Interviewer: The target is a DUF305 domain-containing protein from Pseudomonadota, or possibly one domain of it: MKTIRQAAAALTLGALMIAAPASAEPMKGHGDHDMVMHHMHVMILHASEMAAEGGNLLMLGDMGMAPGVDEQTRHHGAMMLDGAEKVLNEVIDSPTMAAMHKAGMSPEQSKEMAYVHDLAQSVRRTIALIRAMPKVKPMAMEGMSH

The starting binder is a 67-residue minibinder: MRRRRRRRRRRRRGRGGREWDPEVIDNLIKAIEQFVKFAKENPDNPSAQFFAYRQIASLLKELVLLA

In silico complex, binder last:
């Protein structure tokens, strides 16, 4: 099993910054919400880049221009899409965000959380679209200089 | 030393995740959907498939740059 710290390396104990509110200031402060939303946004953007690179590797492998390596390339691309989807699922199904929602949020905070959720869903939908695209047929190598 | 609480919460204003713009994101997703549609409409054309994939990847990377 992968350590959650690796998957949350971009997150780290940053989300746990709220774990040390030494004063009597309750978590009603905008800082906790803002920090969680920021981390979720960064994770979504990281997944977006993984999806872009994964799609590129799928296509590159499908082009058939590196015999003996093409299948490794496709495999790695598929793995990157899988990883991107898992990150997005962790955002979409975040217990922390669900708990924040149940604890109550201002209208502005609710709108921001909905936007982050919609963004994650949109990127996940894009991954599904990439997977549903027809396999790229190999191209002839004459005249190509890739 | 794997102390991750060091630099990463050095969130600068204006560049970090809170500066997303719904209109820009919506336009990016719509553009991606158009390229997927283009690829699906040209299933026997490897150049169209390759082009669509490249455009989709570029648009997804644009999300990273907006962060």
């Amino acid at each position: 099993m992968k350590t959650i710290r690796q998957a949350a390396a971009a997150l780290t104990l940053g989300a746990l910054m709220i774990a040390a509110p030494a004063s009597a200031e309750p978590m009603k402060g905008h800082g906790d919400h803002d920090m969680v939303m920021h981390h979720m946004h960064v994770m979504i953007l990281h997944a977006s880049e993984m999806a872009a690179e994964g799609g590129n590797l799928l296509m590159l492998g499908d082009m058939g221009m590196a015999p003996g390596v093409d299948e490794q390339t496709r495999h790695h691309g598929a793995m990157m899409l899988d990883g991107a989807e898992k990150v997005l699922n962790e955002v979409i199904d975040s217990p922390t965000m669900a708990a924040m929602h149940k604890a109550g949020m201002s209208p502005e905070q609710s709108k921001e959380m909905a936007y982050v959720h919609d963004l994650a869903q949109s990127v996940r939908r894009t991954i599904a679209l990439i997977r549903a695209m027809p396999k790229v047929k190999p191209m002839a190598m004459e005249g190509m200089s890739h | 030393m794997r102390r991750r609480r060091r630099r990463r919460r050095r969130r600068r204003r204006g560049r970090g995740g809170r500066e997303w713009d719904p209109e820009v994101i919506d336009n990016l997703i719509k553009a991606i959907e158009q390229f997927v549609k283009f690829a699906k409409e040209n299933p026997d054309n490897p150049s169209a498939q390759f082009f669509a994939y490249r455009q989709i990847a570029s648009l997804l990377k644009e999300l990273v740059l907006l962060a």

What is the site like?

Designer: It is mostly helical. One stretch of the target runs from M37 to M63, and another from K111 to A132, continuing into a loop out to M139. Many of its side chains are nonpolar, with charged ones among them. All structures and binding outcomes here are computational estimates, and none has been measured.

Interviewer: The first step is L63F, in the binder's third helix. What does the leucine touch?

Designer: That is unclear, because the starting design cannot be placed on the target with confidence. With the change, predicted binding is stronger. F63 rests against the target's L119, S122 and V123, where its broad ring probably covers more nonpolar surface than leucine can. This becomes the reference, the best design so far, on which further changes are made.

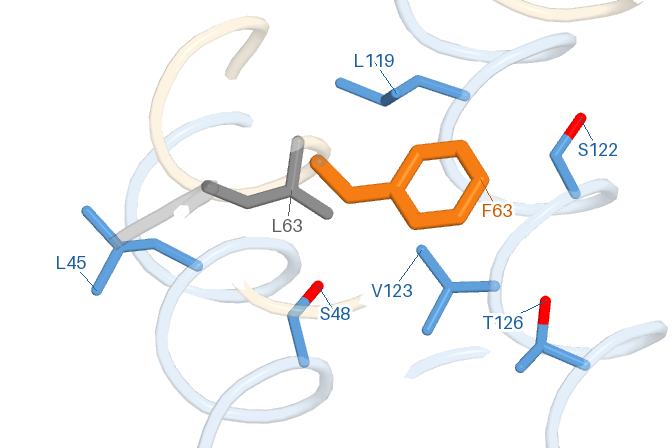
L63F near the target's L119, S122 and V123, with the old side chain gray, the new one orange and target residues blue. The close-ups each come from a single predicted structure, whose polar contacts are dashed; the discussion ignores those that don't recur across predictions.

Interviewer: What about L66I, near the end of that helix?

Designer: L66 makes a backbone hydrogen bond to the target's Y115. Isoleucine comes out behind in the prediction, leaving no reliable pose. Its branch close to the backbone may suit this helix end less well.

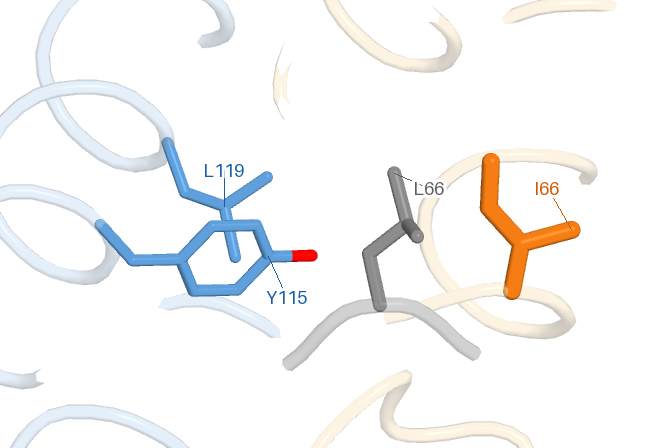
L66I with the target's Y115 and L119.

Interviewer: Next door, A67E changes the binder's terminal residue.

Designer: The alanine hydrogen-bonds through its backbone to the target's H41 and touches I44. Predicted binding is weaker, and the placement becomes uncertain. A negative side chain may be unwelcome beside that nonpolar surface.

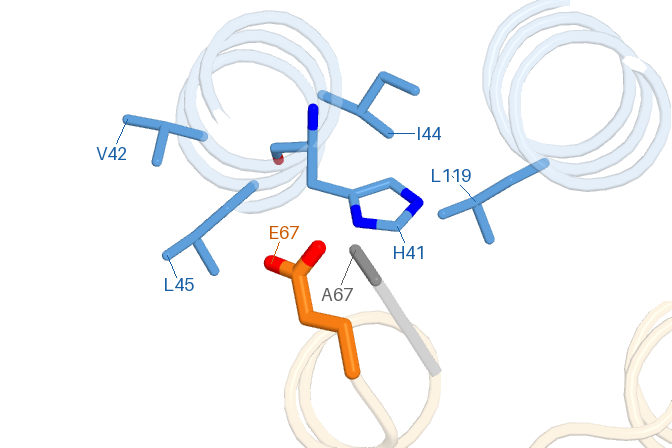
A67E beside the target's H41, I44 and L45.

Interviewer: And P46Y, at the other end of the third helix?

Designer: P46 lies against K137 and M139 in the target's loop. The change is predicted to diminish binding, and no convincing complex emerges. Proline often suits the start of a helix, and tyrosine may be too bulky here.

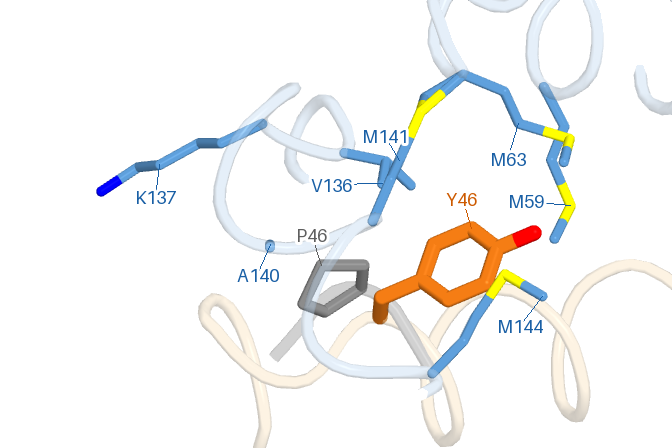
P46Y near the target's M59, V136 and K137.

Interviewer: The next step combines Y53W and L60I, both in the third helix.

Designer: Y53 touches the target's G55, M59, M133 and V136, while L60 touches A51, A52 and T126. Together the changes make predicted binding much stronger. W53 keeps G55, M59 and M133, I60 keeps A52 and T126, and both now reach I130, which the binder's I56 lets go. The binder's I29 and F63 also gain T126, and its A39 gains P134.

Interviewer: Which change is responsible?

Designer: They cannot be separated. Glycine leaves room for a large ring, and the pair plausibly fits the surface around the target's I130 more closely. Both enter the reference.

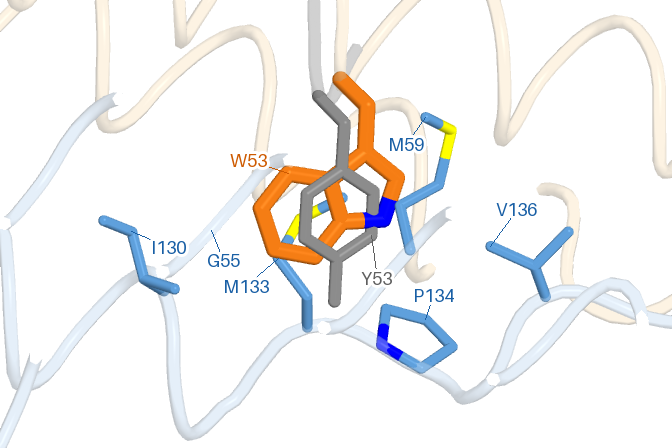
Y53W among the target's G55, M59, I130 and M133.

Interviewer: How do W20Q and F50V fare together?

Designer: W20, in a binder loop, spreads over the target's E108, K111, E112 and Y115. F50, in the third helix, touches M59. Predicted binding is reduced. Q20 retains only Y115, while V50 still reaches M59. Trading rings for smaller side chains probably costs contact area, though either change could be the cause.

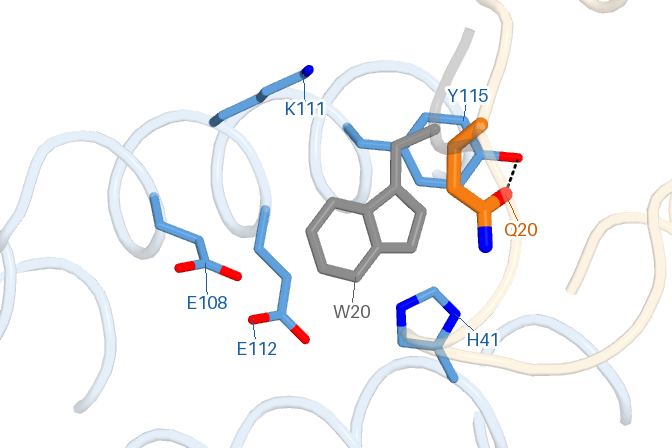
W20Q with the target's E108, K111, E112 and Y115.

Interviewer: Then take R15H in the first helix with A52K in the third.

Designer: R15 forms a salt bridge with the target's E112, hydrogen-bonds to the backbone of D34, and lies along M37, H38 and H41. The binder's A52 only grazes M133. This pair falls far behind in the prediction, with no dependable pose. Histidine lacks arginine's reach and steady charge, and lysine may crowd position 52, but neither effect is isolated.

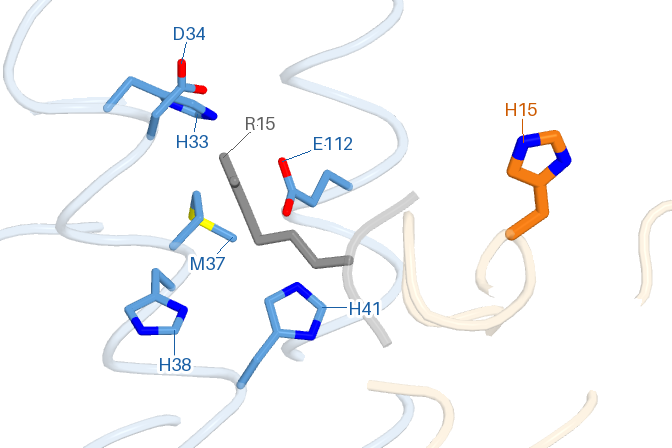
R15H laid onto the earlier pose, near the target's D34, H38, H41 and E112.

Interviewer: Back at the terminus, what does A67Y do?

Designer: A67 has its backbone bond to the target's H41 and now touches both I44 and L45. Predicted binding is essentially unchanged. The binder shifts, and Y67 leans on H41 without that bond. Elsewhere, contacts with the target's A52, N56 and L129 appear as some with T126 and M133 vanish, so gains and losses may cancel. The reference keeps alanine.

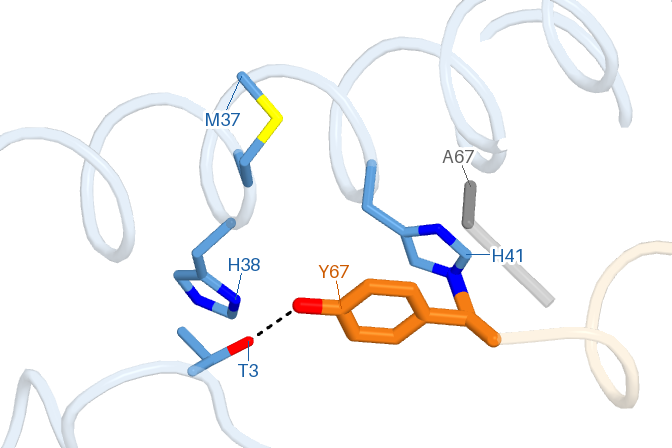
A67Y near the target's M37, H38 and H41, with the old binder laid onto the new pose.

Interviewer: Suppose position 63 takes a charge, with F63R.

Designer: The phenylalanine contacts the target's L119, S122, V123 and T126. Arginine gives weaker predicted binding. It still touches L119 and V123 and hydrogen-bonds to T126, but the pose moves and the binder's L66 loses its bond to Y115. A polar bond seems a poor exchange for a ring on this largely nonpolar patch.

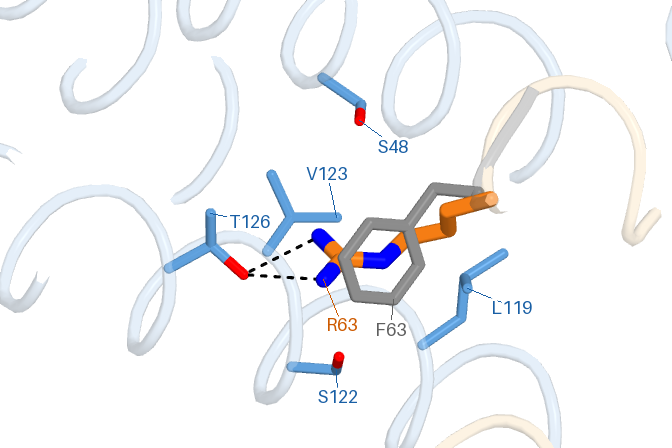
F63R with the target's L119, V123 and T126, the old binder laid onto the new pose.

Interviewer: What happens with W20L alone?

Designer: W20 still covers the target's E108, K111, E112 and Y115. The change is predicted to diminish binding. Leucine holds only Y115, and the binder's Q49 loses P134. In this pose, being nonpolar apparently cannot replace the breadth of an aromatic ring.

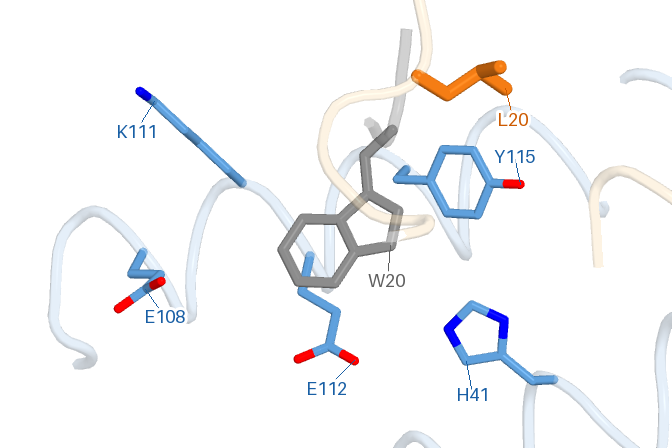
W20L beside the target's E108, K111, E112 and Y115.

Interviewer: Moving to the second helix, what about V36L?

Designer: V36 sits against the target's L129 and M133. Predicted binding is much weaker, and the binder has no clear placement. Leucine adds just one carbon, so the space here is probably tight.

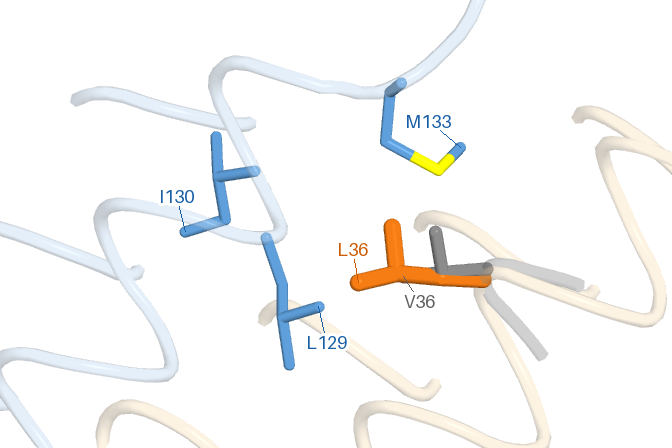
V36L laid onto the earlier pose, by the target's L129, I130 and M133.

Interviewer: And E33S, one turn earlier?

Designer: E33 makes a salt bridge with the target's R125 and rests on L129. Serine comes out behind in the prediction. The bridge is gone and L129 is only brushed, while the binder's W20 loses E108 and its I29 loses T126. Glutamate's charge and length both seem useful.

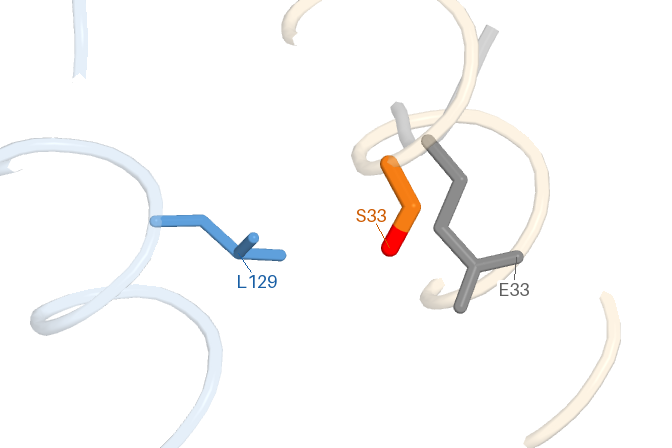
E33S and the target's L129, with the old binder laid onto the new pose.

Interviewer: This step pairs L66R with A67V at the binder's end.

Designer: Their backbones hydrogen-bond to the target, L66 to Y115 and A67 to H41. L66 also touches L119, and A67 touches I44 and L45. Predicted binding is sharply reduced. Both bonds disappear, R66 finds no lasting partner, and V67 keeps only L45. The pose shifts too, taking the binder's W20 off E108, K111 and E112. The tail has probably lost its anchoring, though the blame cannot be divided.

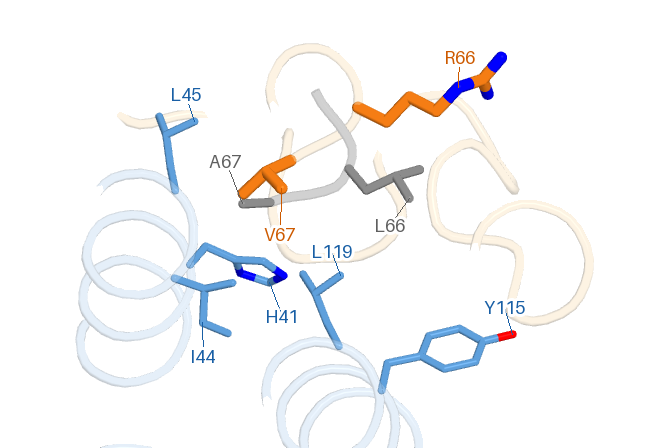
L66R and A67V near the target's H41, L45, Y115 and L119.

Interviewer: What if position 33 gets a ring, with E33Y?

Designer: Again the change removes the glutamate that pairs with the target's R125 and touches L129. It lands far behind in the prediction, without a trustworthy pose. Like serine, tyrosine cannot form the salt bridge, and its bulk may add crowding.

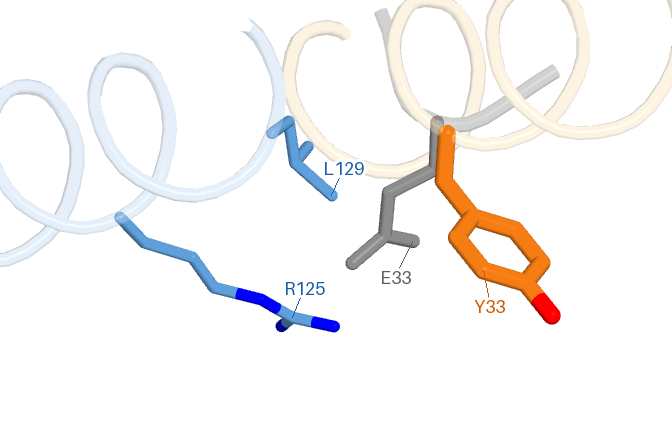
E33Y with the target's R125 and L129.

Interviewer: How about V64K, in the third helix?

Designer: V64 contacts the target's L45, S48 and E49. The change is predicted to boost binding. K64 itself touches only L45. The binder's I32 gains L129 and its W53 gains A52 and N56, while W20 loses E108 and K111 and I29 loses T126. The reference now carries K64.

Interviewer: Does the lysine pair with the target's E49?

Designer: No such salt bridge appears, and the contacts do not clearly explain the gain. Lysine generally suits a helix better than valine, which might help the binder settle.

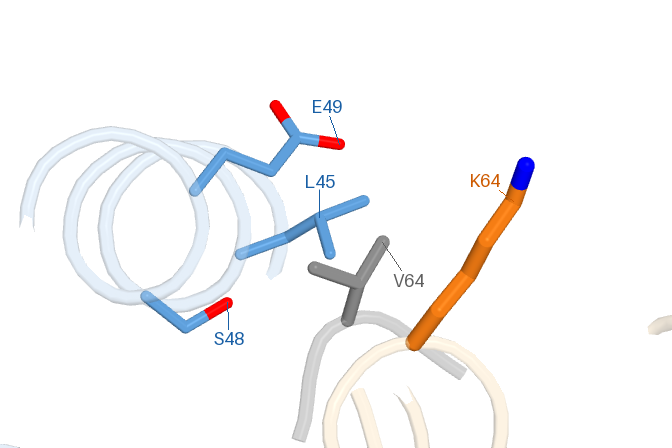
V64K near the target's L45, S48 and E49.

Interviewer: Next is A39N, in the second helix.

Designer: A39 nestles against M133 and P134 in the target's loop. With asparagine, predicted binding is far weaker and the pose is no longer credible. A larger, polar group probably fits badly in such a close nonpolar contact.

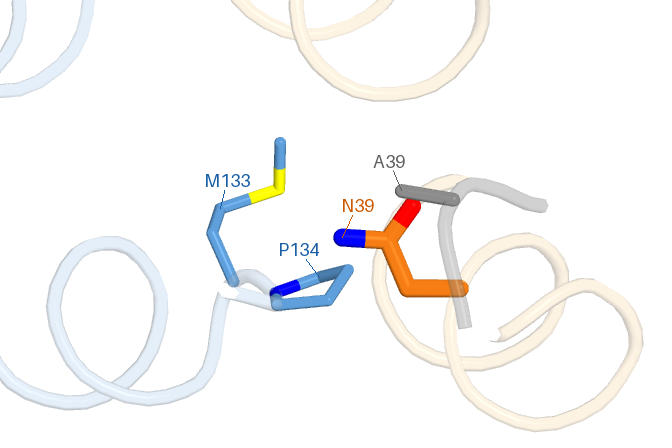
A39N laid onto the earlier pose, beside the target's M133 and P134.

Interviewer: What does a larger ring do, with F63W?

Designer: F63 now touches the target's S48, L119, S122 and V123. Predicted binding is reduced. Tryptophan keeps all these partners and adds a hydrogen bond to T126. The binder's W20 regains K111, while W53 loses the target's A52. The contacts offer little explanation, though the extra bulk may disturb the fit.

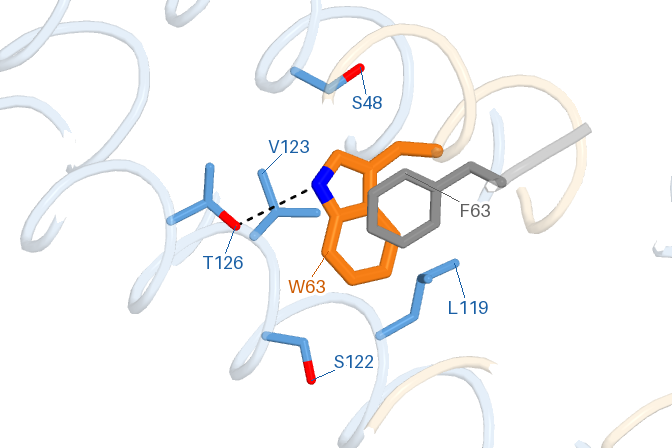
F63W among the target's S48, L119, V123 and T126, with the old binder laid onto the new pose.

Interviewer: And W20Y, in the binder's loop?

Designer: In the current reference, W20 touches only the target's Y115. Predicted binding stays about level, although tyrosine makes no consistent contact. The position may matter less than when glutamine and leucine were tried, since it has already lost most of its partners. The reference keeps tryptophan.

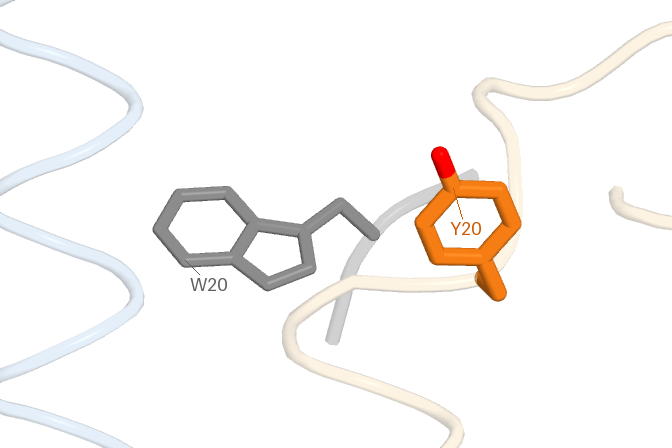
W20Y with the old binder laid onto the new pose and no target residue close enough to draw.

Interviewer: What about Q49M, in the third helix?

Designer: Q49 lies on the target's P134 and V136. The prediction barely moves. Methionine touches the same residues, while the pose shifts and the binder's P46 loses M139. Side-chain length may count for more here than polarity. Glutamine stays.

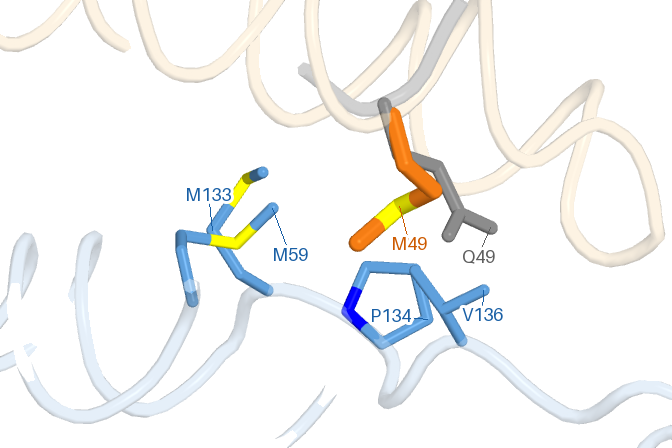
Q49M near the target's P134 and V136, with the old binder laid onto the new pose.

Interviewer: Which design is best overall?

Designer: The one carrying L63F, Y53W, L60I and V64K. Its predicted binding is far stronger than the start's, and its interface is modelled with confidence: MRRRRRRRRRRRRGRGGREWDPEVIDNLIKAIEQFVKFAKENPDNPSAQFFAWRQIASLIKEFKLLA

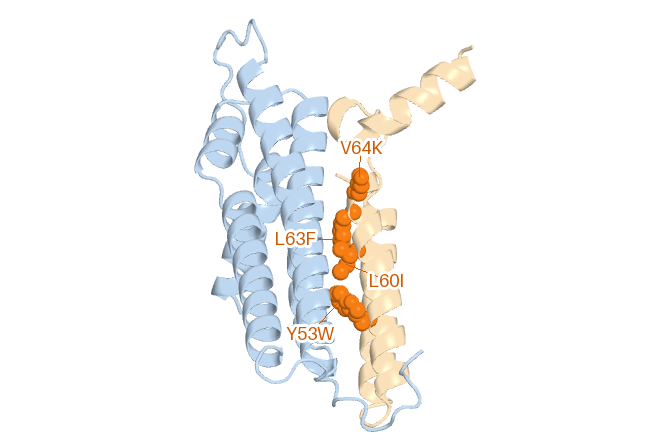
The final complex, with the target pale blue, the binder pale orange and the side chains that differ from the start as orange spheres.

Interviewer: So what does this target want from a binder?

Designer: The predictions favor a closely fitted nonpolar face along the binder's second and third helices. Phenylalanine at 63 suits the target's L119, S122 and V123 better than leucine, arginine or tryptophan. W53 and I60, favored as a pair, cover the surface around the target's A52, M59 and I130. Small nonpolar side chains, V36 and A39, suit its L129, M133 and P134.

Around that core, the predictions favor glutamate at 33 facing the target's R125, and lysine over valine at 64. The binder's R15 also pairs with E112, though it is never changed alone. Keep P46, and keep L66 and A67 with their backbone bonds to the target's Y115 and H41. Position 49 tolerates methionine, and position 20 seems to matter most when it spans several target residues.

They argue against added bulk at 36, 39 or 46, a negative side chain at 67, removing the charge at 33, and giving up the fit at 63 for an extra hydrogen bond.